# A helical minibinder against a Pectinidae translocase subunit

The starting design was a 66-residue minibinder, two helices joined by a loop, set against a mitochondrial import inner membrane translocase subunit from Pectinidae.

Target sequence: MENFNESQIKLLQELEVEMMQDLYQRASGVCLKKCMPPNDKDTELSKSEAVCIDKCIGKYLEIQEVVNKTLTSLQQEENAKVQAVMQGQAPK

Starting design: NEIKLKKAEVRLAQRYLKMLQKKAATQPLVGSVRKRVERMIEETKAEIEQLKIEIAELEAELAAAN

Here is the predicted structure of the unmutated complex.
């Protein structure tokens, strides 16, 4: 029986996914503004521009990876707690 | 320039796609969240393809103008 703790994990995962989508949209705009100057007749992305984009978005993606690892650990701990409760302890 | 901007957008979307795929592969997602992430993966793939099509169309227009 998965109670409010499973609902809390689901909610956290939903919030993480919403945050990923929102931060990607925001980070895309910031990275393009930062790395792509407005005066531009070239059709090819320069190596310096590509590196700038990679570094810029990479900071965002590193943050998301930390959140991903944290939620994975919390879910694994919560599943273990639920199993222990169902096997021998009264729920709190 | 629109072409260059779209190429940068492709690069950004490719990095996001890689992150989404890693999330789906490594995180034990609740079923409805897993389906949402899988949908986001497919949407991002479609966006990348649409951007690549638009780039090819714009490059063809530019080549025809030269």
């Amino acid at each position: 029986m998965e109670n409010f703790n499973e609902s809390q994990i689901k909610l956290l995962q939903e919030l993480e996914v919403e945050m990923m989508q929102d931060l990607y949209q925001r980070a895309s705009g910031v990275c393009l503004k930062k790395c792509m100057p407005p005066n531009d007749k070239d059709t090819e992305l320069s190596k310096s521009e590509a590196v700038c984009i990679d570094k810029c978005i990479g900071k965002y993606l590193e943050i998301q990876e930390v959140v991903n690892k944290t939620l994975t650990s919390l879910q694994q701990e919560e599943n273990a707690k639920v199993q222990a409760v169902m096997q021998g302890q009264a729920p709190k | 320039n629109e072409i260059k901007l779209k190429k940068a957008e492709v690069r950004l979307a490719q990095r996001y796609l890689k992150m989404l795929q890693k999330k789906a592969a490594t995180q034990p997602l609740v079923g409805s969240v897993r389906k949402r992430v899988e949908r986001m993966i497919e949407e991002t793939k479609a966006e990348i393809e649409q951007l690549k099509i638009e780039i090819a169309e714009l490059e063809a227009e530019l080549a025809a103008a030269n």

The binder's first helix made most of the contacts. Its Lys4, Lys7, Arg11 and Arg15 paired with acidic target residues, while its Leu12 lay against the target's Ser28, Leu32, Ile53 and Ile57. The binder's loop met the target around Lys10 and Gln13, and its second helix crossed the target's Val17, Glu18 and Gln21.

All structures and binding outcomes here were computed, and none was tested by experiment. Each design was made by mutating the template, meaning the best design up to that point, and was compared with it.

## Lys22 to Gln and Val30 to Ala

With Lys22 to Gln and Val30 to Ala, the binder was predicted to bind more weakly than the template. Gln22, in the first helix, lost the salt bridge that lysine had made with the target's Glu65. In the loop, Ala30 kept valine's contact with the target's Lys10 and its backbone hydrogen bond to Gln13, and the binder's Ser32 gained a hydrogen bond to that lysine. Either the lost charge pair or the smaller loop residue could have been responsible.

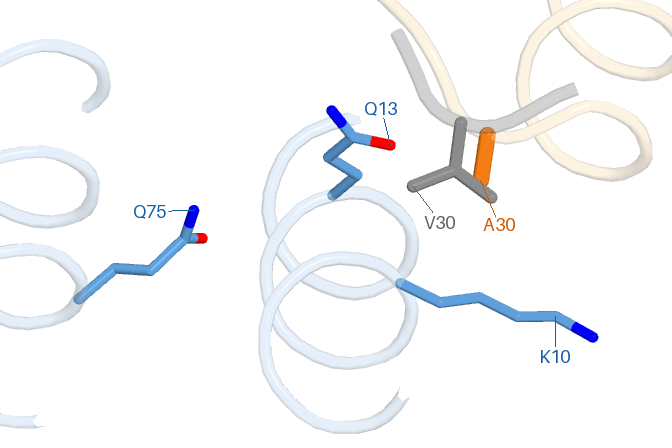
Val30 to Ala near the target's Lys10, Gln13 and Gln75, with the old side chain gray, the new one orange and target residues blue. These views use one predicted model apiece and draw its polar contacts as dashes; the text goes by what most predictions agree on, which may be fewer bonds.

## Glu9 to Gln and Arg15 to His

Glu9 to Gln and Arg15 to His left the modelled binder no more or less sticky toward the target. In the first helix, Gln9 only grazed the target's Leu32, on which glutamate had rested. His15 replaced arginine's salt bridge to the target's Asp54 with a hydrogen bond, keeping contact with Ile57 but not Leu61. Small gains elsewhere may have offset these losses. The template was kept.

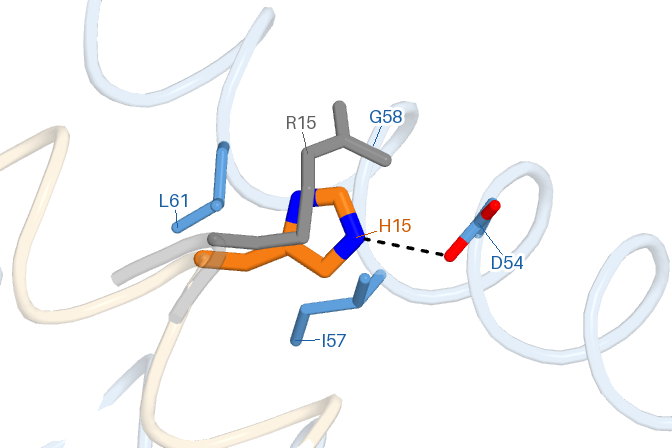
Arg15 to His beside the target's Asp54, Ile57 and Leu61.

## Val30 to Ser

Given Val30 to Ser, predicted binding dropped. The backbone hydrogen bond to the target's Gln13 survived, but the packing against its Lys10 did not. This single mutation suggested that the loop benefits from a nonpolar side chain lying along the lysine's carbon chain, a role for which small, polar serine is poorly suited.

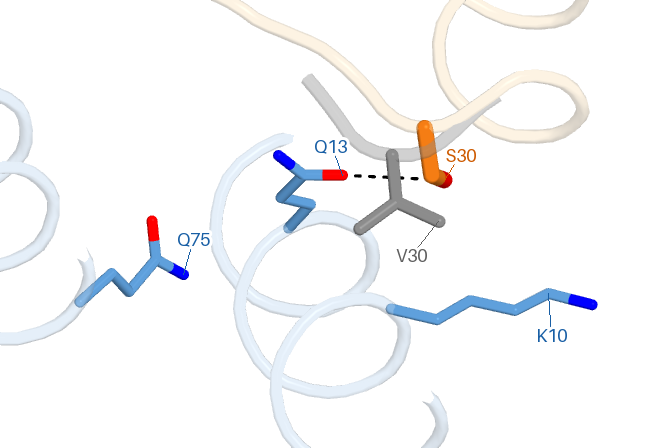
Val30 to Ser beside the target's Lys10, Gln13 and Gln75.

## Leu12 to Ala

The Leu12 to Ala variant looked like neither a better nor a worse binder in the prediction. Of leucine's target partners Ser28, Leu32, Ile53 and Ile57, alanine reached only Ile57. The binder's Arg15 also lost its salt bridge, while its Ala13 gained a backbone hydrogen bond to the target's Tyr24. Removing so much hydrophobic contact usually carries a cost, and the contacts did not explain its absence. Leu12 stayed.

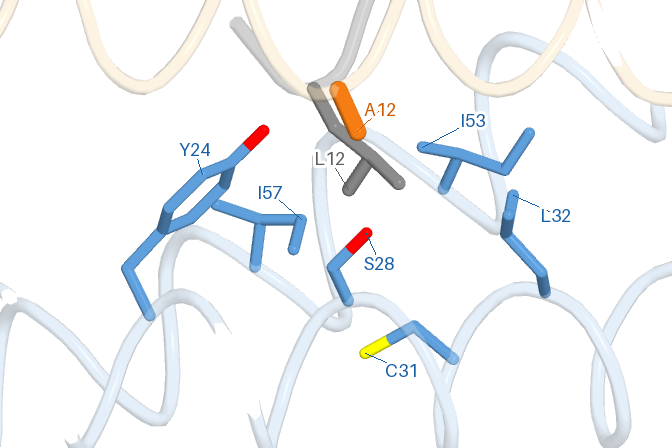
Leu12 to Ala among the target's Ser28, Leu32, Ile53 and Ile57.

## Pro28 to Asn

The Pro28 to Asn design was computed to bind as strongly as the template. This loop position kept its backbone hydrogen bond to the target's Gln13 but lost both the hydrogen bond and the packing with Gln75. Those contacts apparently added little, and the mutation was not carried forward.

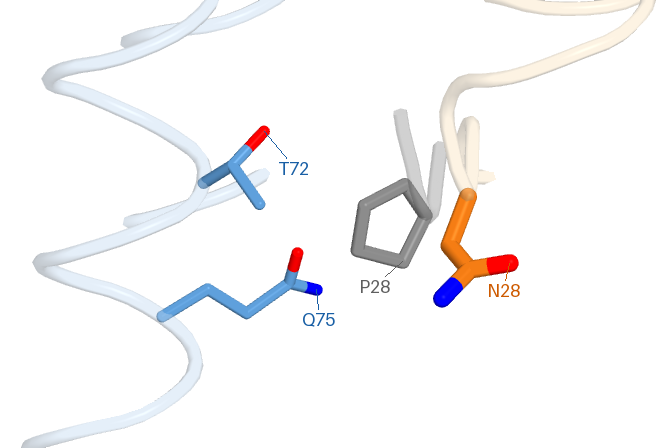
Pro28 to Asn near the target's Thr72 and Gln75.

## Ile3 to Met

Ile3 to Met made no difference to the binder's predicted grip. Both side chains, near the start of the first helix, rested on Thr43 in a target loop. Either hydrophobic shape seemed adequate at this edge of the interface, and Ile3 remained.

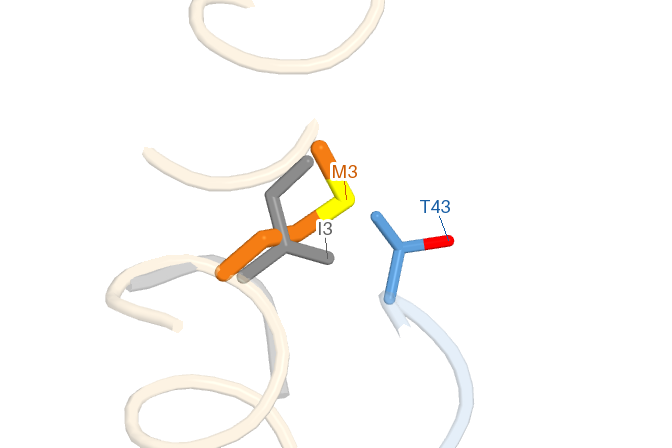
Ile3 to Met next to the target's Thr43.

## Arg11 to Lys and Val30 to Gly

After Arg11 to Lys and Val30 to Gly, modelled binding fell. Lys11 still touched the target's Ala50 but, despite its positive charge, no longer paired with Asp54. Gly30 lost the target's Lys10 and only brushed Gln13. The two effects could not be separated, although every replacement of Val30 had now appeared in a design predicted to be weaker.

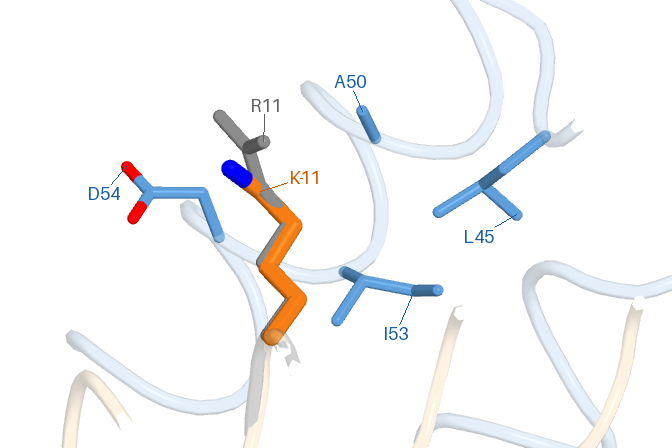
Arg11 to Lys near the target's Ala50, Ile53 and Asp54.

## Lys23 to Tyr and Gln27 to Ser

The variant with Lys23 to Tyr and Gln27 to Ser looked like a better binder in the model and became the template. Lys23, late in the first helix, had formed a salt bridge with the target's Glu16 and touched Met20. Tyrosine hydrogen-bonded to Glu16 and lay against the target's Glu16, Val17, Met20 and Asn68. In the loop, Gln27 had skimmed several target residues, whereas serine skimmed only Thr72. A broad ring with a polar tip plausibly suited this mixed surface, but neither mutation was tested alone.

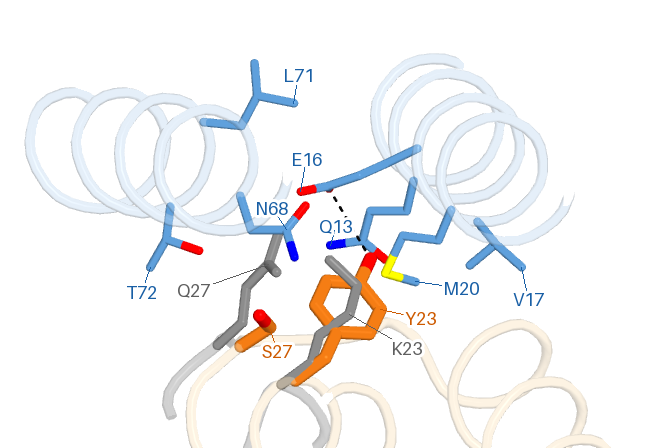
Lys23 to Tyr and Gln27 to Ser with the target's Glu16, Val17, Met20, Asn68 and Thr72.

## Leu20 to Asn and Val37 to Ala

With Leu20 to Asn and Val37 to Ala, the binder was expected to bind more weakly than the template. Position 20, in the first helix, had only marginal contact with the target's Met20 before and after. Position 37, in the second, lost a faint contact with the target's Val17. Such small interface changes hardly explained the result; losing hydrophobic bulk may instead have loosened the binder's own helix pair.

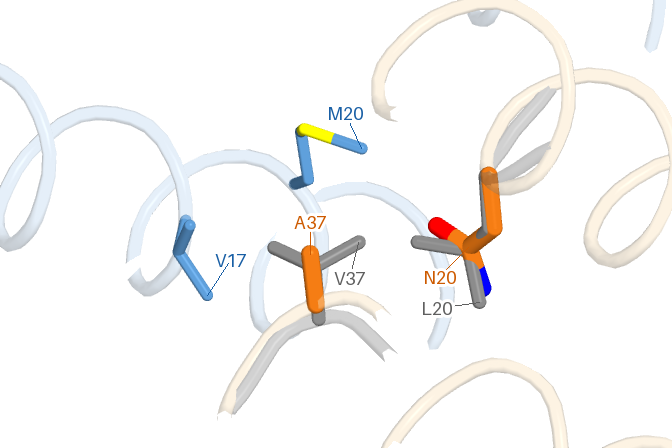
Leu20 to Asn and Val37 to Ala near the target's Val17 and Met20.

## Arg15 to Lys

Arg15 to Lys rendered the modelled binder neither more nor less sticky. In this template, arginine rested on the target's Ile57 without its earlier salt bridge. Lysine kept that contact and restored the pairing with the target's Asp54. The added charge pair brought no evident benefit, so arginine stayed.

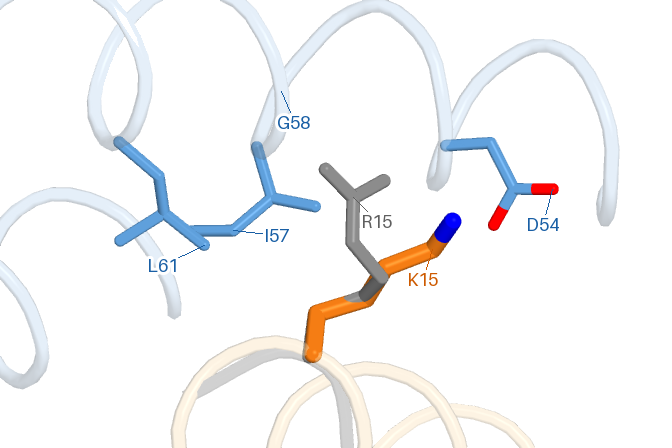
Arg15 to Lys beside the target's Asp54 and Ile57.

## Leu5 to His

Given Leu5 to His, predicted binding rose, and the design became the template. Both residues, early in the first helix, packed against the target's Leu32. Histidine offers a flat ring with polar nitrogens, which might suit a partly exposed site, but no new contact accounted for the gain.

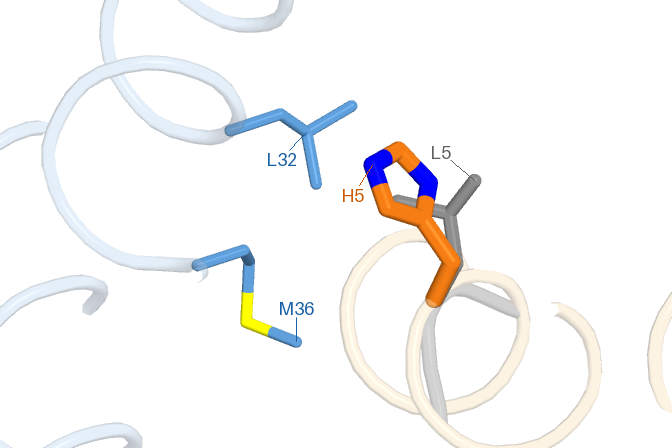
Leu5 to His near the target's Leu32 and Met36.

## Glu49 to Lys

The variant with the binder's Glu49 changed to Lys looked no better or worse in the prediction. Neither side chain at this second-helix position made lasting contact with the target, which probably explains why reversing the charge had no effect. The template was unchanged.

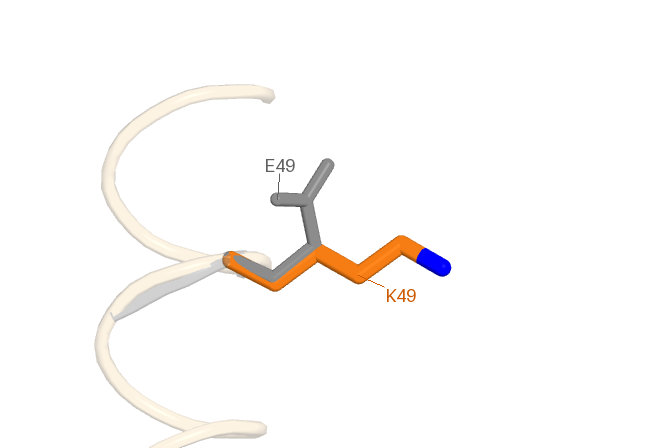
The binder's Glu49 to Lys, with no target residue close enough to be drawn.

## Arg15 to Gln and Met40 to Leu

With Arg15 to Gln and Met40 to Leu, the binder was computed to bind as strongly as the template. Neutral Gln15 rested on the target's Ile57 just as arginine had. In the second helix, the shorter Leu40 kept the target's Gln21 but lost Val17. The pair was tolerated but not adopted.

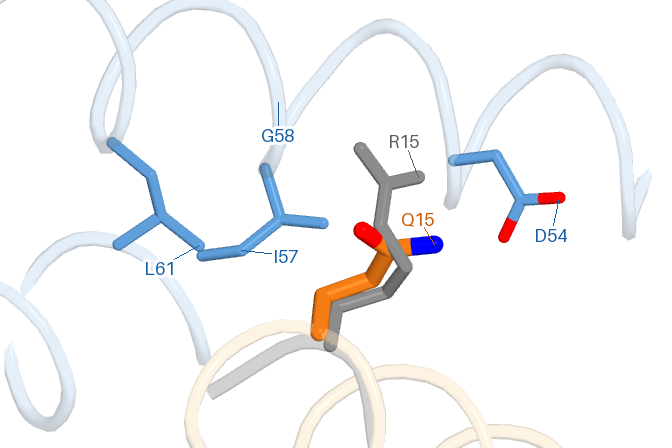
Arg15 to Gln near the target's Asp54, Ile57 and Leu61.

## Arg15 to Lys and Ser27 to Lys

Arg15 to Lys and Ser27 to Lys left the binder's predicted hold unchanged. Lys15 again paired with the target's Asp54. Lys27 reached much farther than serine, forming a salt bridge with the target's Glu16 and hydrogen bonds to Thr72 and the backbone of Asn68. These polar contacts may have barely repaid the cost of displacing water, and the template was kept.

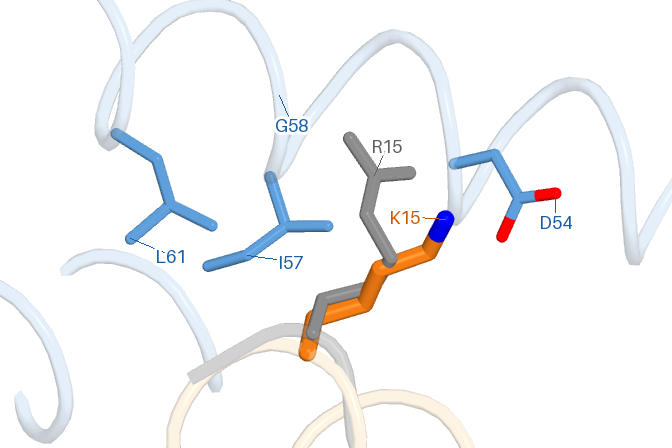
Arg15 to Lys with the target's Asp54, Ile57, Gly58 and Leu61.

## Arg36 to His and Met40 to Arg

After Arg36 to His and Met40 to Arg, modelled binding stayed level. Arg40 took over Arg36's salt bridge to the target's Glu18 and its hydrogen bond to Gln21. His36 hydrogen-bonded to the target's Glu14 and still touched Val17, which the binder's Tyr23 and position 40 no longer reached. The second helix seemed able to supply the charge from either turn. Neither mutation was retained.

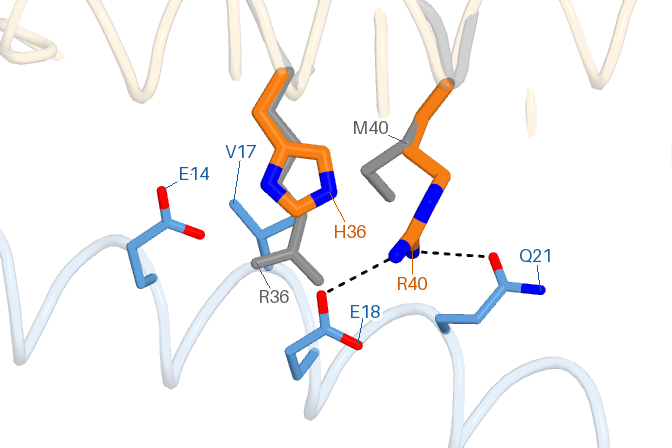
Arg36 to His and Met40 to Arg facing the target's Glu14, Val17, Glu18 and Gln21.

## His5 to Leu and Met19 to Ala

The variant with His5 to Leu and Met19 to Ala looked equal to the template in the prediction and did not replace it. Leu5 packed on the target's Leu32 as histidine had. Ala19, in the first helix, kept the target's Leu61 but lost methionine's contacts with Met20 and Gln64. Since histidine had earlier outperformed leucine, Ala19 may have compensated for the reversion, though the contacts did not show how.

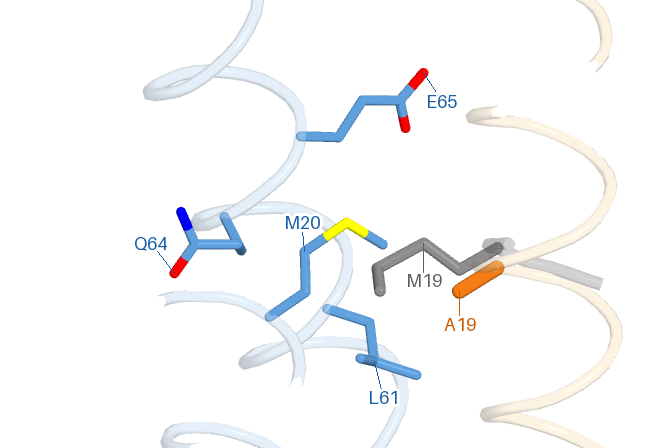
Met19 to Ala near the target's Met20, Leu61 and Gln64.

## Arg15 to Gly

The Arg15 to Gly design was predicted to bind as strongly as the template. Glycine gave up the target's Ile57 and merely grazed Leu61, while the binder's Arg11 picked up the target's Leu45. Together with the histidine, lysine and glutamine designs, this suggested that the side chain at position 15 mattered little. Arginine remained.

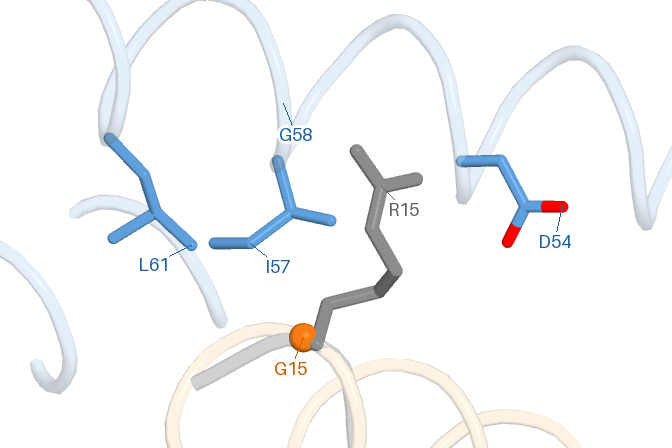
Arg15 to Gly beside the target's Asp54, Ile57 and Leu61.

## Glu9 to Met and Met19 to Ala

Glu9 to Met and Met19 to Ala rendered the modelled binder stickier toward the target, and the design became the template. Met9 had only slight contact with the target's Leu32, less than glutamate had, and Ala19 again touched only the target's Leu61. The binder's Tyr23, Pro28 and Arg36 also shed contacts, so the contacts did not explain the gain. Methionine and alanine both favor helices, which may have helped, but neither mutation was isolated.

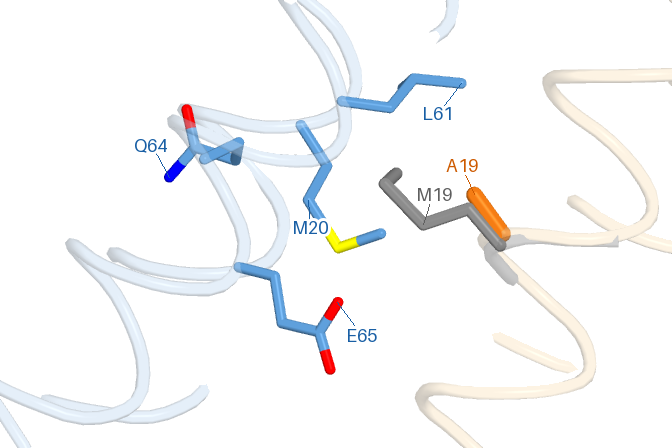
Met19 to Ala with the target's Met20, Leu61, Gln64 and Glu65.

## The resulting binder

That design was the best overall, carrying Leu5 to His, Glu9 to Met, Met19 to Ala, Lys23 to Tyr and Gln27 to Ser. It was predicted to bind far better than the starting design, with a confidently modelled interface.

Final sequence: NEIKHKKAMVRLAQRYLKALQKYAATSPLVGSVRKRVERMIEETKAEIEQLKIEIAELEAELAAAN

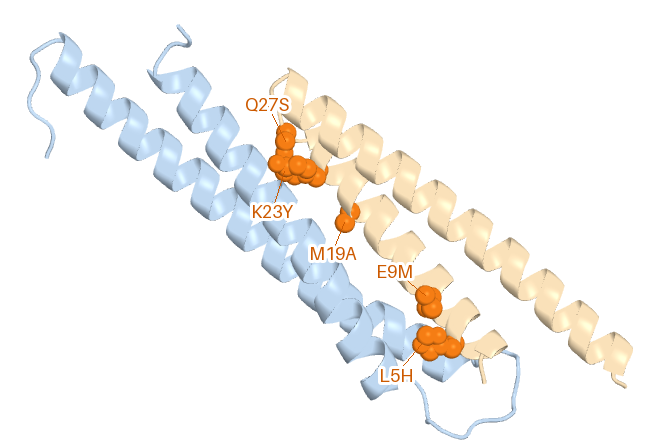
The whole final complex, with the target pale blue, the binder pale orange and side chains that differ from the start as orange spheres.

## What this target wants from a binder

The predictions favored a first helix presenting positive charges to the target's acidic residues: Lys4 to Asp40 and Glu49, Lys7 to Glu44, Arg11 to Asp54 and Lys22 to Glu65. The first two were never varied, and the others were replaced only in paired mutations that lowered predicted binding. On the second helix, an arginine at 36 or 40 served the target's Glu18.

The clearest single-position preferences were for the binder's Val30, branched and nonpolar against the target's Lys10, and for His5 over leucine against the target's Leu32. The predictions also favored Tyr23 across the target's Glu16, Val17 and Met20, paired with Ser27, and Met9 paired with Ala19.

Binder positions 3, 12, 15, 28 and 49 tolerated the changes tried, and extra salt bridges from positions 15 and 27 brought no predicted gain. The changes to avoid, according to the models, were a smaller or polar residue at 30 and the joint loss of hydrophobic bulk at 20 and 37, even though those two scarcely touched the target.